# Minibinder design review: a Nitrospirota lytic transglycosylase domain

The target is a lytic transglycosylase domain-containing protein from a Nitrospirota bacterium, possibly one domain of it. Its site is a mostly helical, hydrophobic surface with a charged rim.

Target sequence: MEAYAIAEAVYAAVEENPDLNGFVILCLMKTESNYDRKAISHKGYSGLMQTPGMSGYIDLDVRWGVRILKEKLELANYDLKKAIALYKGGNNRLARKQAEEFMRRWRKVSREMI

Starting 72-residue minibinder: MSKKKKKKRRKELEKLKRVLRKLNRFVRRRLKSISESKSPAAKAIKRILKIPLFVTFLLFMFVLDLLDELDD

Computed backbone of the complex, before any changes:
């Protein structure tokens, strides 16, 4: 049931942001929360997309995280690795390491599924 | 779990992975063929295809987690 709600939310977010790839959004969500809508970090990020807060509604929280991702993509001139680093914490060593981990997973999934 | 049971479970998960890959590719080809249409019928078909496409991707991610557990 939650899988369907997540899929619907990603569909809606891509319809609003047609330049974004829904599989990238799902892969990022995996690395942010492991699809746990109740995930909370010690720094106050929460939900499926680890946004600065959460509404508790899957569609709104996904929409919020996708808006943030789009802003980071624009700042990074659509370089995915740089955009993911910006999403995860910006211009620091931990964020760059996390972006490298994301890219390894994304390449594996792209090769094996897509 | 025994070595033999692990091998059988891995084989089953790899088969499921291949099925999910085939379904994903089939649906994506159908979406490509209608991608430029903006008619109300094409919009409905895109929704009907994209939501299950994302569900199969979520299932694929779950299968990858199960395979990783077997390797541990």
């Amino acid at each position: 049931m939650e899988a369907y709600a997540i899929a619907e939310a990603v569909y809606a977010a891509v319809e609003e942001n047609p330049d974004l790839n829904g599989f990238v959004i799902l892969c990022l969500m995996k690395t942010e929360s492991n699809y746990d809508r109740k995930a909370i970090s010690h720094k106050g990020y929460s939900g499926l997309m680890q946004t600065p807060g959460m509404s508790g509604y899957i569609d709104l929280d996904v929409r919020w995280g996708v808006r943030i991702l789009k802003e980071k993509l624009e700042l990074a001139n659509y370089d995915l690795k740089k955009a993911i680093a910006l999403y995860k914490g910006g211009n620091n060593r931990l964020a760059r390491k996390q972006a490298e981990e994301f890219m390894r997973r994304w390449r594996k999934v792209s090769r094996e599924m897509i | 779990m025994s070595k033999k049971k692990k091998k059988k479970r891995r084989k089953e998960l790899e088969k499921l992975k291949r099925v999910l890959r085939k379904l994903n590719r089939f649906v994506r080809r159908r979406l490509k063929s209608i991608s430029e249409s903006k008619s109300p019928a094409a919009k409905a078909i895109k929704r009907i295809l994209k939501i299950p496409l994302f569900v199969t991707f979520l299932l694929f991610m779950f299968v990858l987690d199960l395979l990783d557990e077997l390797d541990d």

The binder's second helix lies across the hydrophobic center, around target Tyr11, Phe23, Leu26 and Val109. Its first helix meets the target's C-terminal residues, Glu112 to Ile114.

All structures and binding outcomes here are computed predictions, not measurements. Each candidate is a set of binder edits, compared with the parent, the best design so far.

## The hydrophobic center and C-terminal edge

The first candidate is Phe54Asn + Phe57Leu + Leu64Phe. Both phenylalanines rest on target Phe23 and Leu26, while Leu64 grazes target Val109. With these edits, predicted binding is greatly reduced. No reliable pose emerges, plausibly because a polar residue and a smaller one replace two central rings.

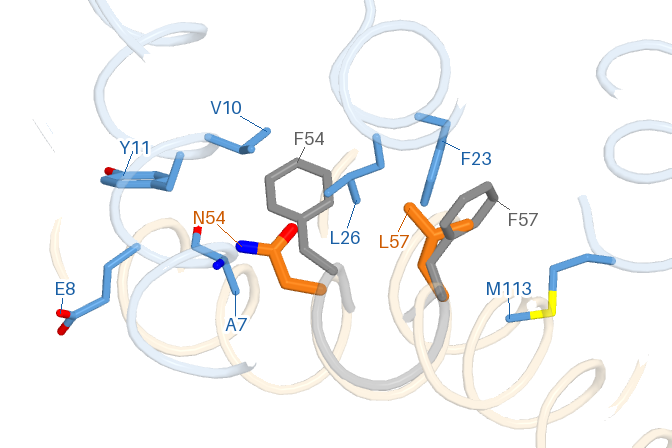
Phe54Asn + Phe57Leu laid onto the parent's pose, with old side chains gray, new ones orange, and target residues including Tyr11, Phe23 and Leu26 blue. These views use one predicted model apiece and draw its polar contacts as dashes; the text follows the consensus of the predictions, so the two can differ.

Ile51Lys + Phe54Met changes two residues that share target Tyr11, with Ile51 also touching target Tyr4 and Glu8. Predicted affinity stays near the parent's. Lys51 trades aromatic contacts for a salt bridge to target Glu8, and Met54 keeps most of the old packing, suggesting that position 54 needs no ring.

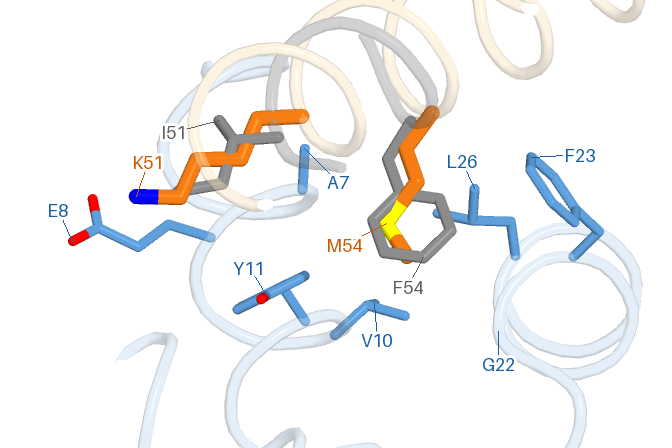
Ile51Lys + Phe54Met beside target Glu8, Tyr11 and Phe23.

In Leu20Asp + Phe57Leu + Leu58Phe, the outgoing Leu20 brushes target Met113, Phe57 covers the center, and Leu58 sits against target Ala3, Ile6, Leu26 and Tyr35. This binder is expected to bind far less strongly. Without a dependable pose, lost packing at 57 and crowding at 58 remain guesses.

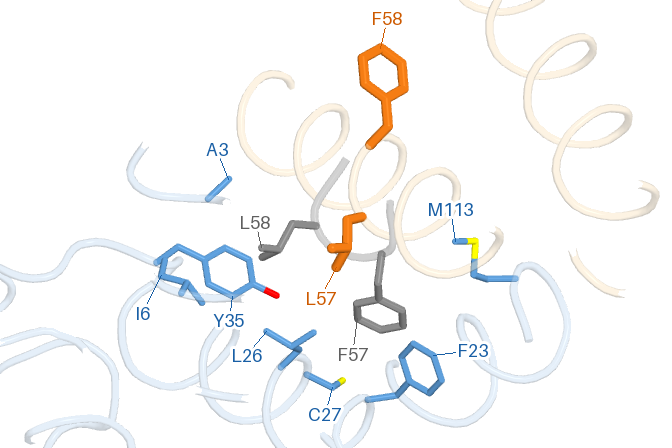
Phe57Leu + Leu58Phe laid onto the parent's pose, near target Ile6, Leu26 and Tyr35.

Asn24Trp + Arg47Met + Thr56Trp replaces two neighbors of target Met113 and an arginine paired with target Glu8. The modelled effect on engagement is negative. Trp24 adds packing on target Phe23 and Ile114 and Trp56 adds little, while Met47 loses the salt bridge, a loss that may outweigh the gain.

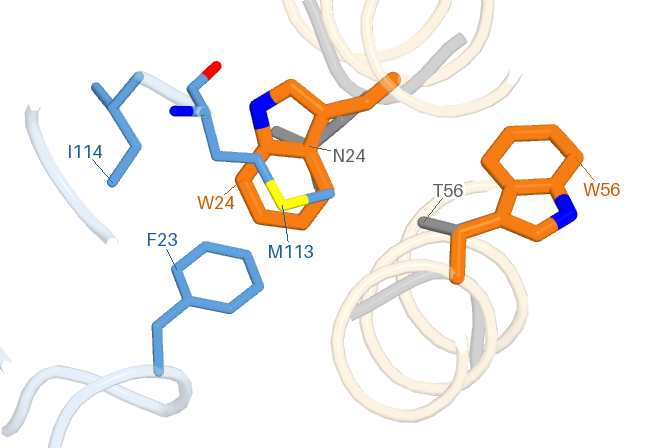
Asn24Trp + Thr56Trp beside target Phe23, Met113 and Ile114.

Arg21Pro + Phe54Tyr + Phe57Gln alters both central rings and an arginine lying on target Glu112 and Met113. The computed binding outlook is unfavorable. Tyr54 loses target Phe23, the only contact Gln57 keeps. Thinner hydrophobic packing is a likely cause, and proline may also strain the first helix.

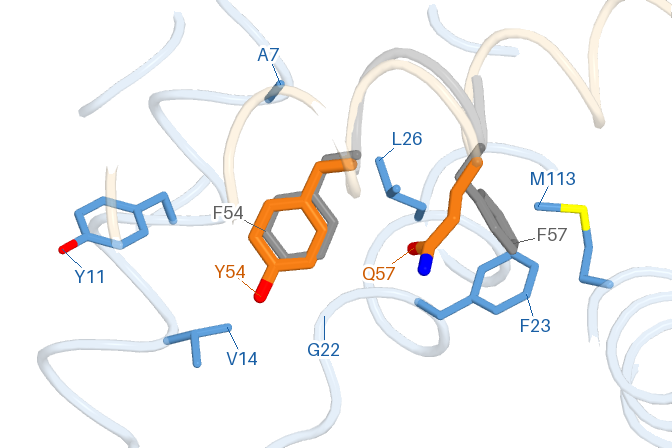
Phe54Tyr + Phe57Gln beside target Tyr11, Phe23 and Leu26.

Phe54Leu + Leu58Ile edits the ring lodged among target Ala7, Val10, Tyr11, Gly22, Phe23 and Leu26, and the leucine beside target Ile6 and Tyr35. With this pair applied, predicted binding is enhanced. Both new residues keep their predecessors' partners, and binder Phe60 gains target Val109. A better fit of shape seems likely, though neither edit can be credited alone. This candidate becomes the parent.

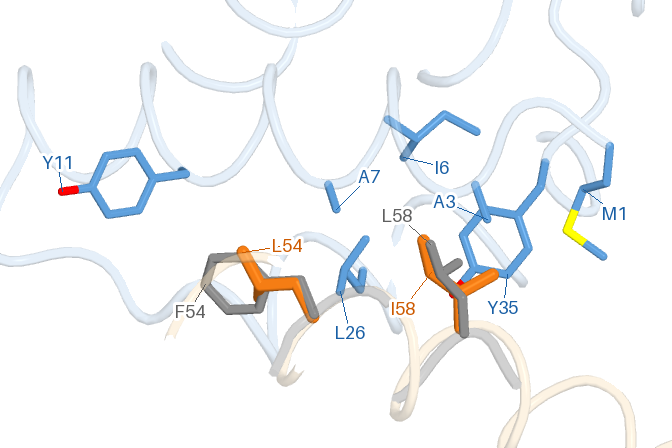
Phe54Leu + Leu58Ile beside target Ile6, Tyr11, Leu26 and Tyr35.

## The basic rim and adjoining center

Leu64Asn + Asp65Phe replaces a leucine on target Val109 and an aspartate bridging target Lys30 and Arg105. Computed affinity declines from the parent's. Asn64 hydrogen-bonds to target Glu112, but Phe65 only skims target Lys30 and Asn34. The lost salt bridges are the probable cost.

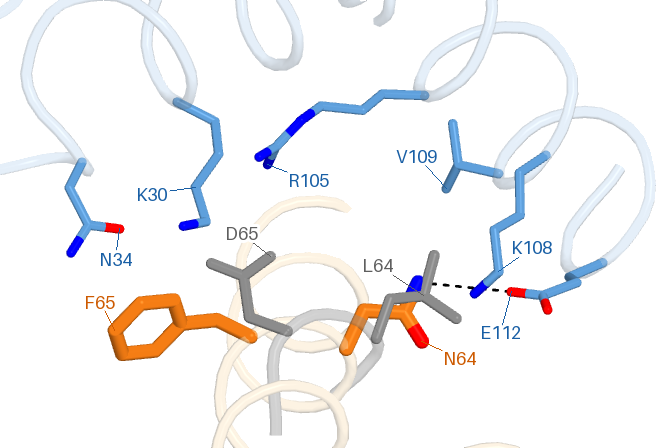
Leu64Asn + Asp65Phe beside target Lys30, Arg105 and Glu112.

Next is Met61Ile + Phe62Asn + Asp68Phe. Met61 touches target Cys27, Lys30, Arg105 and Val109, Phe62 leans on target Tyr35, and Asp68 pairs with target Lys108. The binder is predicted to bind about as strongly as before. Ile61 adds target Tyr35 and Asn62 hydrogen-bonds to target Lys30, perhaps offsetting the bridge lost at 68. The parent stays.

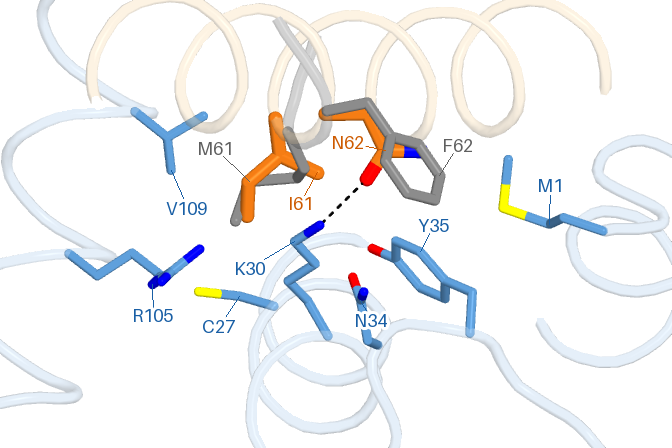
Met61Ile + Phe62Asn beside target Cys27, Lys30 and Tyr35.

Phe57Glu + Asp65Phe changes the bridging aspartate and a ring that now contacts target Phe23, Leu26, Cys27, Trp106 and Val109. Modelled engagement falls far below the parent's. No trustworthy pose results; a charge in the hydrophobic center probably compounds the loss of the rim's salt bridges.

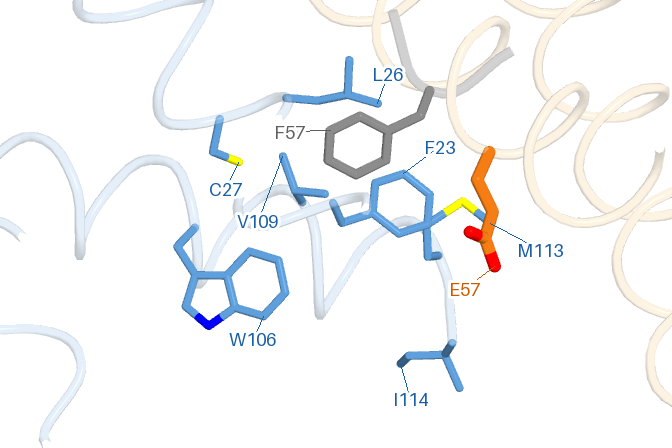
Phe57Glu with target Phe23, Leu26, Trp106 and Val109.

Leu20Ile + Leu54His + Phe57Ile changes a marginal neighbor of target Met113 and two central residues on target Phe23 and Leu26. The predicted outlook is negative. His54 shifts toward target Tyr4 and hydrogen-bonds to target Glu8, while Ile57 touches only target Ala7 and Leu26. Neither covers target Phe23, which may explain the decline.

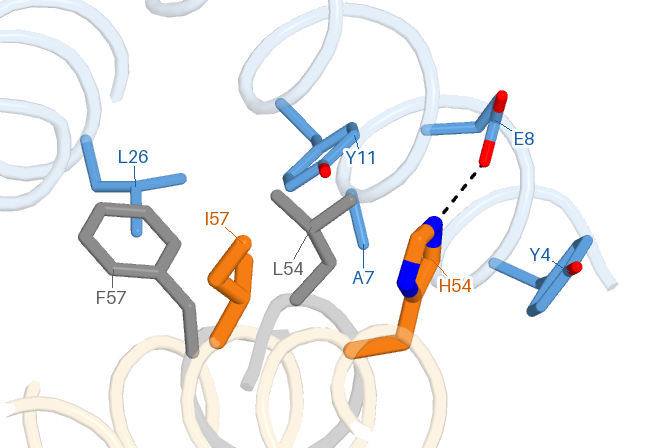
Leu54His + Phe57Ile near target Glu8, Tyr11 and Leu26, with the parent laid onto the new pose.

In Val27Leu + Phe62Thr + Leu64Asn, the outgoing Val27 has no stable target contact, Phe62 meets target Tyr35, and Leu64 meets target Val109. With these edits, binding is predicted to strengthen. Leu27 stays off the interface, Thr62 makes only glancing contact, and Asn64 hydrogen-bonds to target Glu112. Polar residues may suit this rim, but no edit is isolated, and Asn64 earlier accompanied a decline alongside Asp65Phe. All three edits pass into the new parent.

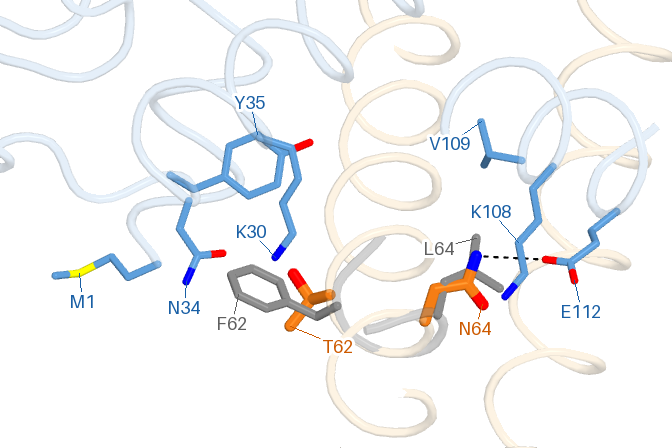
Phe62Thr + Leu64Asn beside target Tyr35, Val109 and Glu112.

Met61Ile + Asp68Ile replaces the methionine on target Cys27, Lys30 and Val109 and the partner of target Lys108. Expected affinity shows no real departure from the parent's. Ile61 adds target Tyr35 and Arg105, while Ile68 makes no lasting contact. The bridge at 68 seems either minor or compensated.

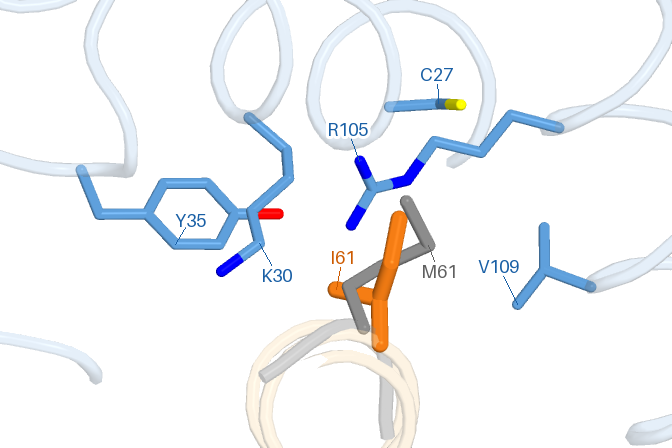
Met61Ile beside target Cys27, Lys30 and Tyr35.

Asp65Phe + Asp68Ile replaces the acids paired with target Lys30, Arg105 and Lys108. The binder is predicted to bind less strongly. Phe65 lies against target Lys30, but these salt bridges vanish, and binder Phe57 loses target Cys27 and Trp106. Since the previous candidate tolerates Asp68Ile, position 65 is the likelier cause.

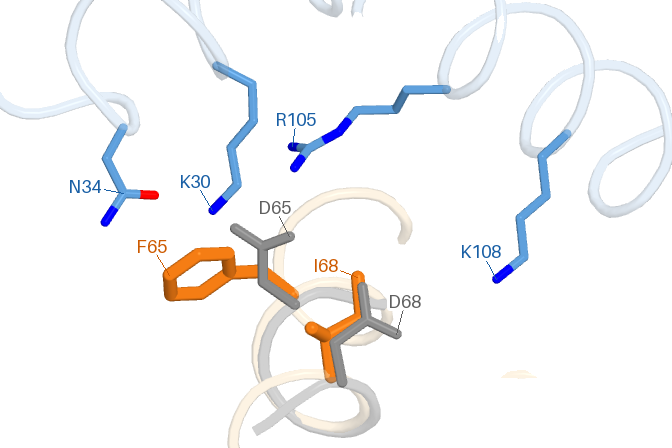
Asp65Phe + Asp68Ile beside target Lys30, Arg105 and Lys108.

## The surface from target Met113 to Cys27

Asn24Ile + Phe57Trp edits two residues touching target Met113, the second also spanning the center. Computed engagement is reduced. Ile24 keeps its contact, while Trp57 keeps all but target Cys27. The larger ring may fit less well, though the contacts explain little.

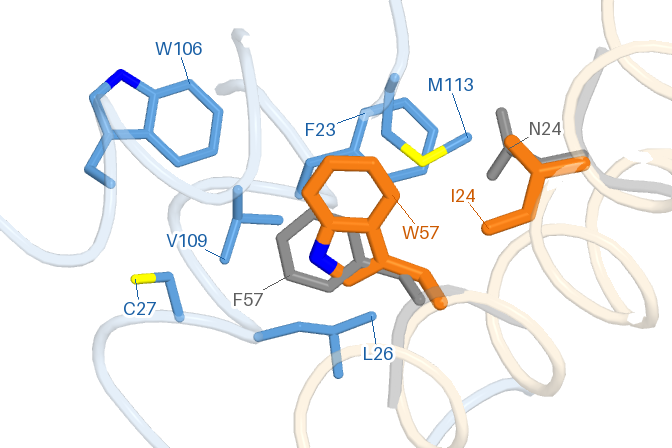
Asn24Ile + Phe57Trp beside target Phe23, Trp106 and Met113.

Arg21Lys + Phe60Leu replaces an arginine hydrogen-bonded to the backbone of target Glu112 and a ring on target Val109, Glu112 and Met113. The predicted outlook is neutral. Lys21 touches target Glu112 without that bond, and Leu60 retains both hydrophobic partners, which apparently suffices.

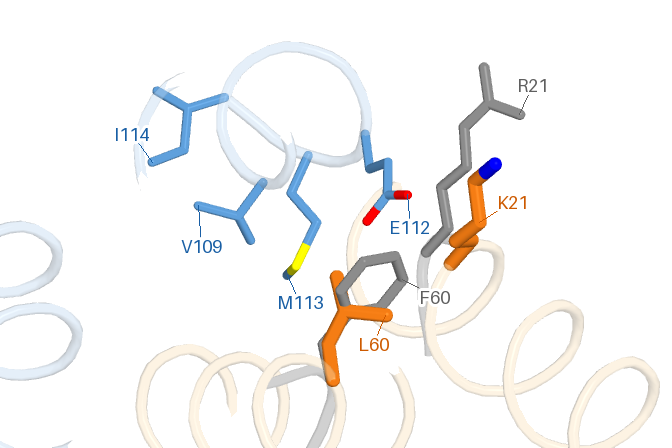
Arg21Lys + Phe60Leu beside target Val109, Glu112 and Met113.

Arg21Lys + Met61Ile + Asp68Ile changes residues contacting target Glu112, Cys27 and Lys108, respectively. With all three applied, modelled binding is maintained. Lys21 hardly reaches the target, Ile61 exchanges target Val109 for Tyr35, and Ile68 loses the bridge. The polar contacts at 21 and 68 again look dispensable.

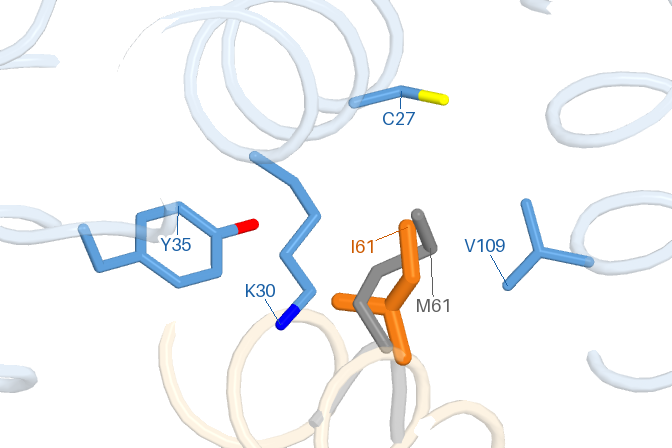
Met61Ile with target Cys27, Lys30, Tyr35 and Val109.

Phe57Glu + Leu59Tyr + Met61Ile alters the central ring, a leucine without a regular target partner, and the methionine on target Cys27. Predicted affinity is about level with the parent's. Glu57 holds only target Phe23 and Met113, but Ile61 moves onto target Phe23 and Leu26, and Tyr59 reaches target Met1 and Ala3. This new packing may make up for the ring. The parent is unchanged.

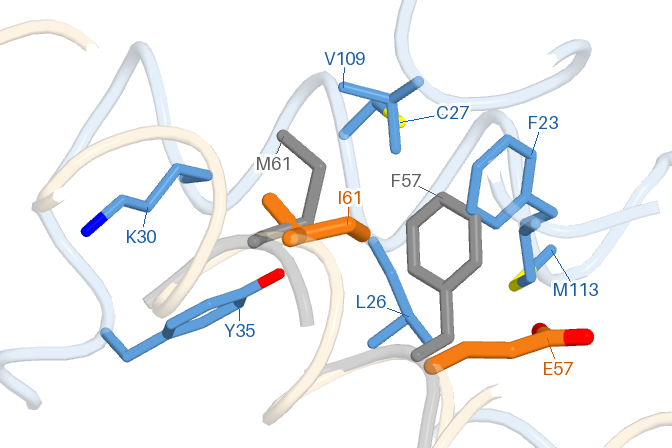
Phe57Glu + Met61Ile beside target Phe23, Leu26 and Cys27.

In Arg25Val + Met61Phe + Thr62Glu, the outgoing Arg25 grazes target Met113 and Ile114, Met61 rests on target Cys27, and Thr62 skims target Lys30 and Tyr35. The binder is expected to bind more weakly. Val25 and Glu62 make no lasting contact. Phe61 keeps methionine's partners, yet Phe57 loses target Leu26 and Cys27 and Asn64 loses its hydrogen bond, suggesting that the added ring displaces its neighbors.

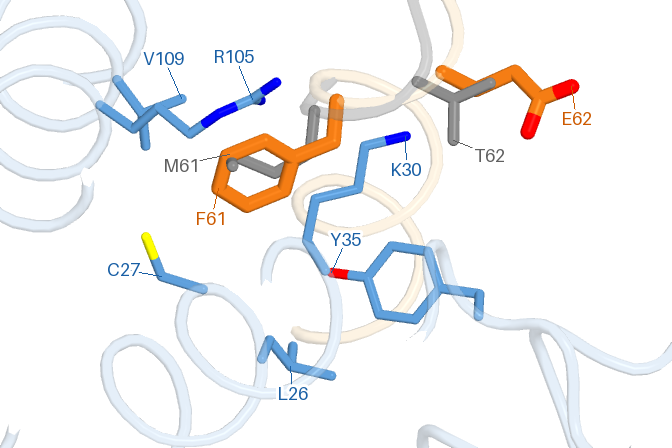
Met61Phe + Thr62Glu beside target Cys27, Lys30 and Tyr35.

Arg21Lys + Leu54Ile + Phe57Val changes the arginine at target Glu112 and two residues covering target Phe23 and Leu26. The predicted effect on engagement is a decline. Lys21 gains a salt bridge to target Glu112, but Ile54 loses target Val10, Gly22 and Phe23, and Val57 keeps only target Phe23 and Leu26. These beta-branched side chains probably fill the center less completely.

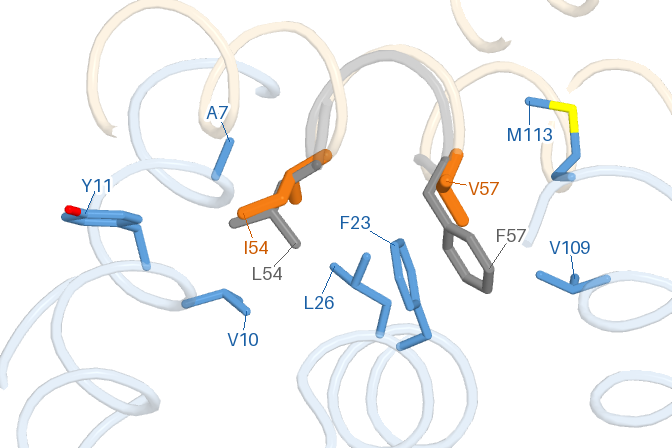
Leu54Ile + Phe57Val beside target Val10, Phe23 and Leu26.

## The whole interface

The best design carries Val27Leu + Phe54Leu + Leu58Ile + Phe62Thr + Leu64Asn. It is predicted to bind far better than the starting design, and its interface is modelled with confidence.

Final sequence: MSKKKKKKRRKELEKLKRVLRKLNRFLRRRLKSISESKSPAAKAIKRILKIPLLVTFILFMTVNDLLDELDD

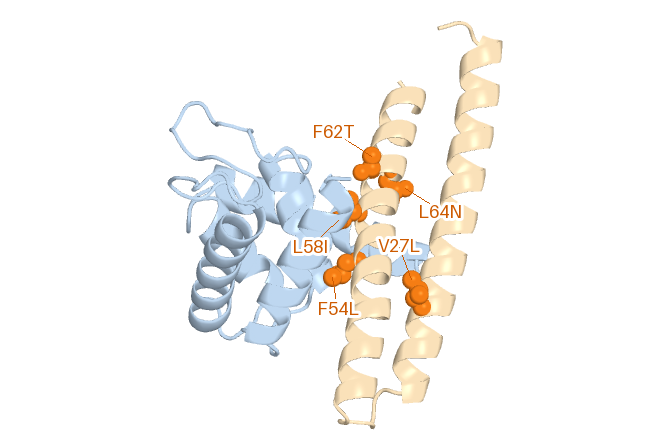
The final complex, with the target pale blue, the binder pale orange, and side chains that differ from the start as orange spheres.

The predictions favor a hydrophobic stripe at binder positions 54, 57, 58, 60 and 61, covering the target from Ile6 and Tyr11 through Phe23 and Leu26 to Val109 and Met113. Leu54 with Ile58 is the preferred pairing. Met54, Leu60 and Ile61 are tolerated in the combinations tried, whereas Phe61 accompanies a decline. Phenylalanine is the safest choice at 57: every candidate replacing it fares worse except the one combining Glu57 with Tyr59 and Ile61. Asn, Tyr, His and Ile at 54 appear only in poorer candidates, but always alongside an edit at 57, so their own cost is uncertain.

At the rim, the predictions favor polar partners: Asp65 against target Lys30 and Arg105 and, less certainly, Arg47 against target Glu8 and Asn64 against target Glu112. Position 62 accepts small polar residues, and 68 can give up its charge, at least alongside Ile61. The main things to avoid are exchanging the acid at 65 for a hydrophobic ring, and shrinking or charging position 57 without replacing its packing.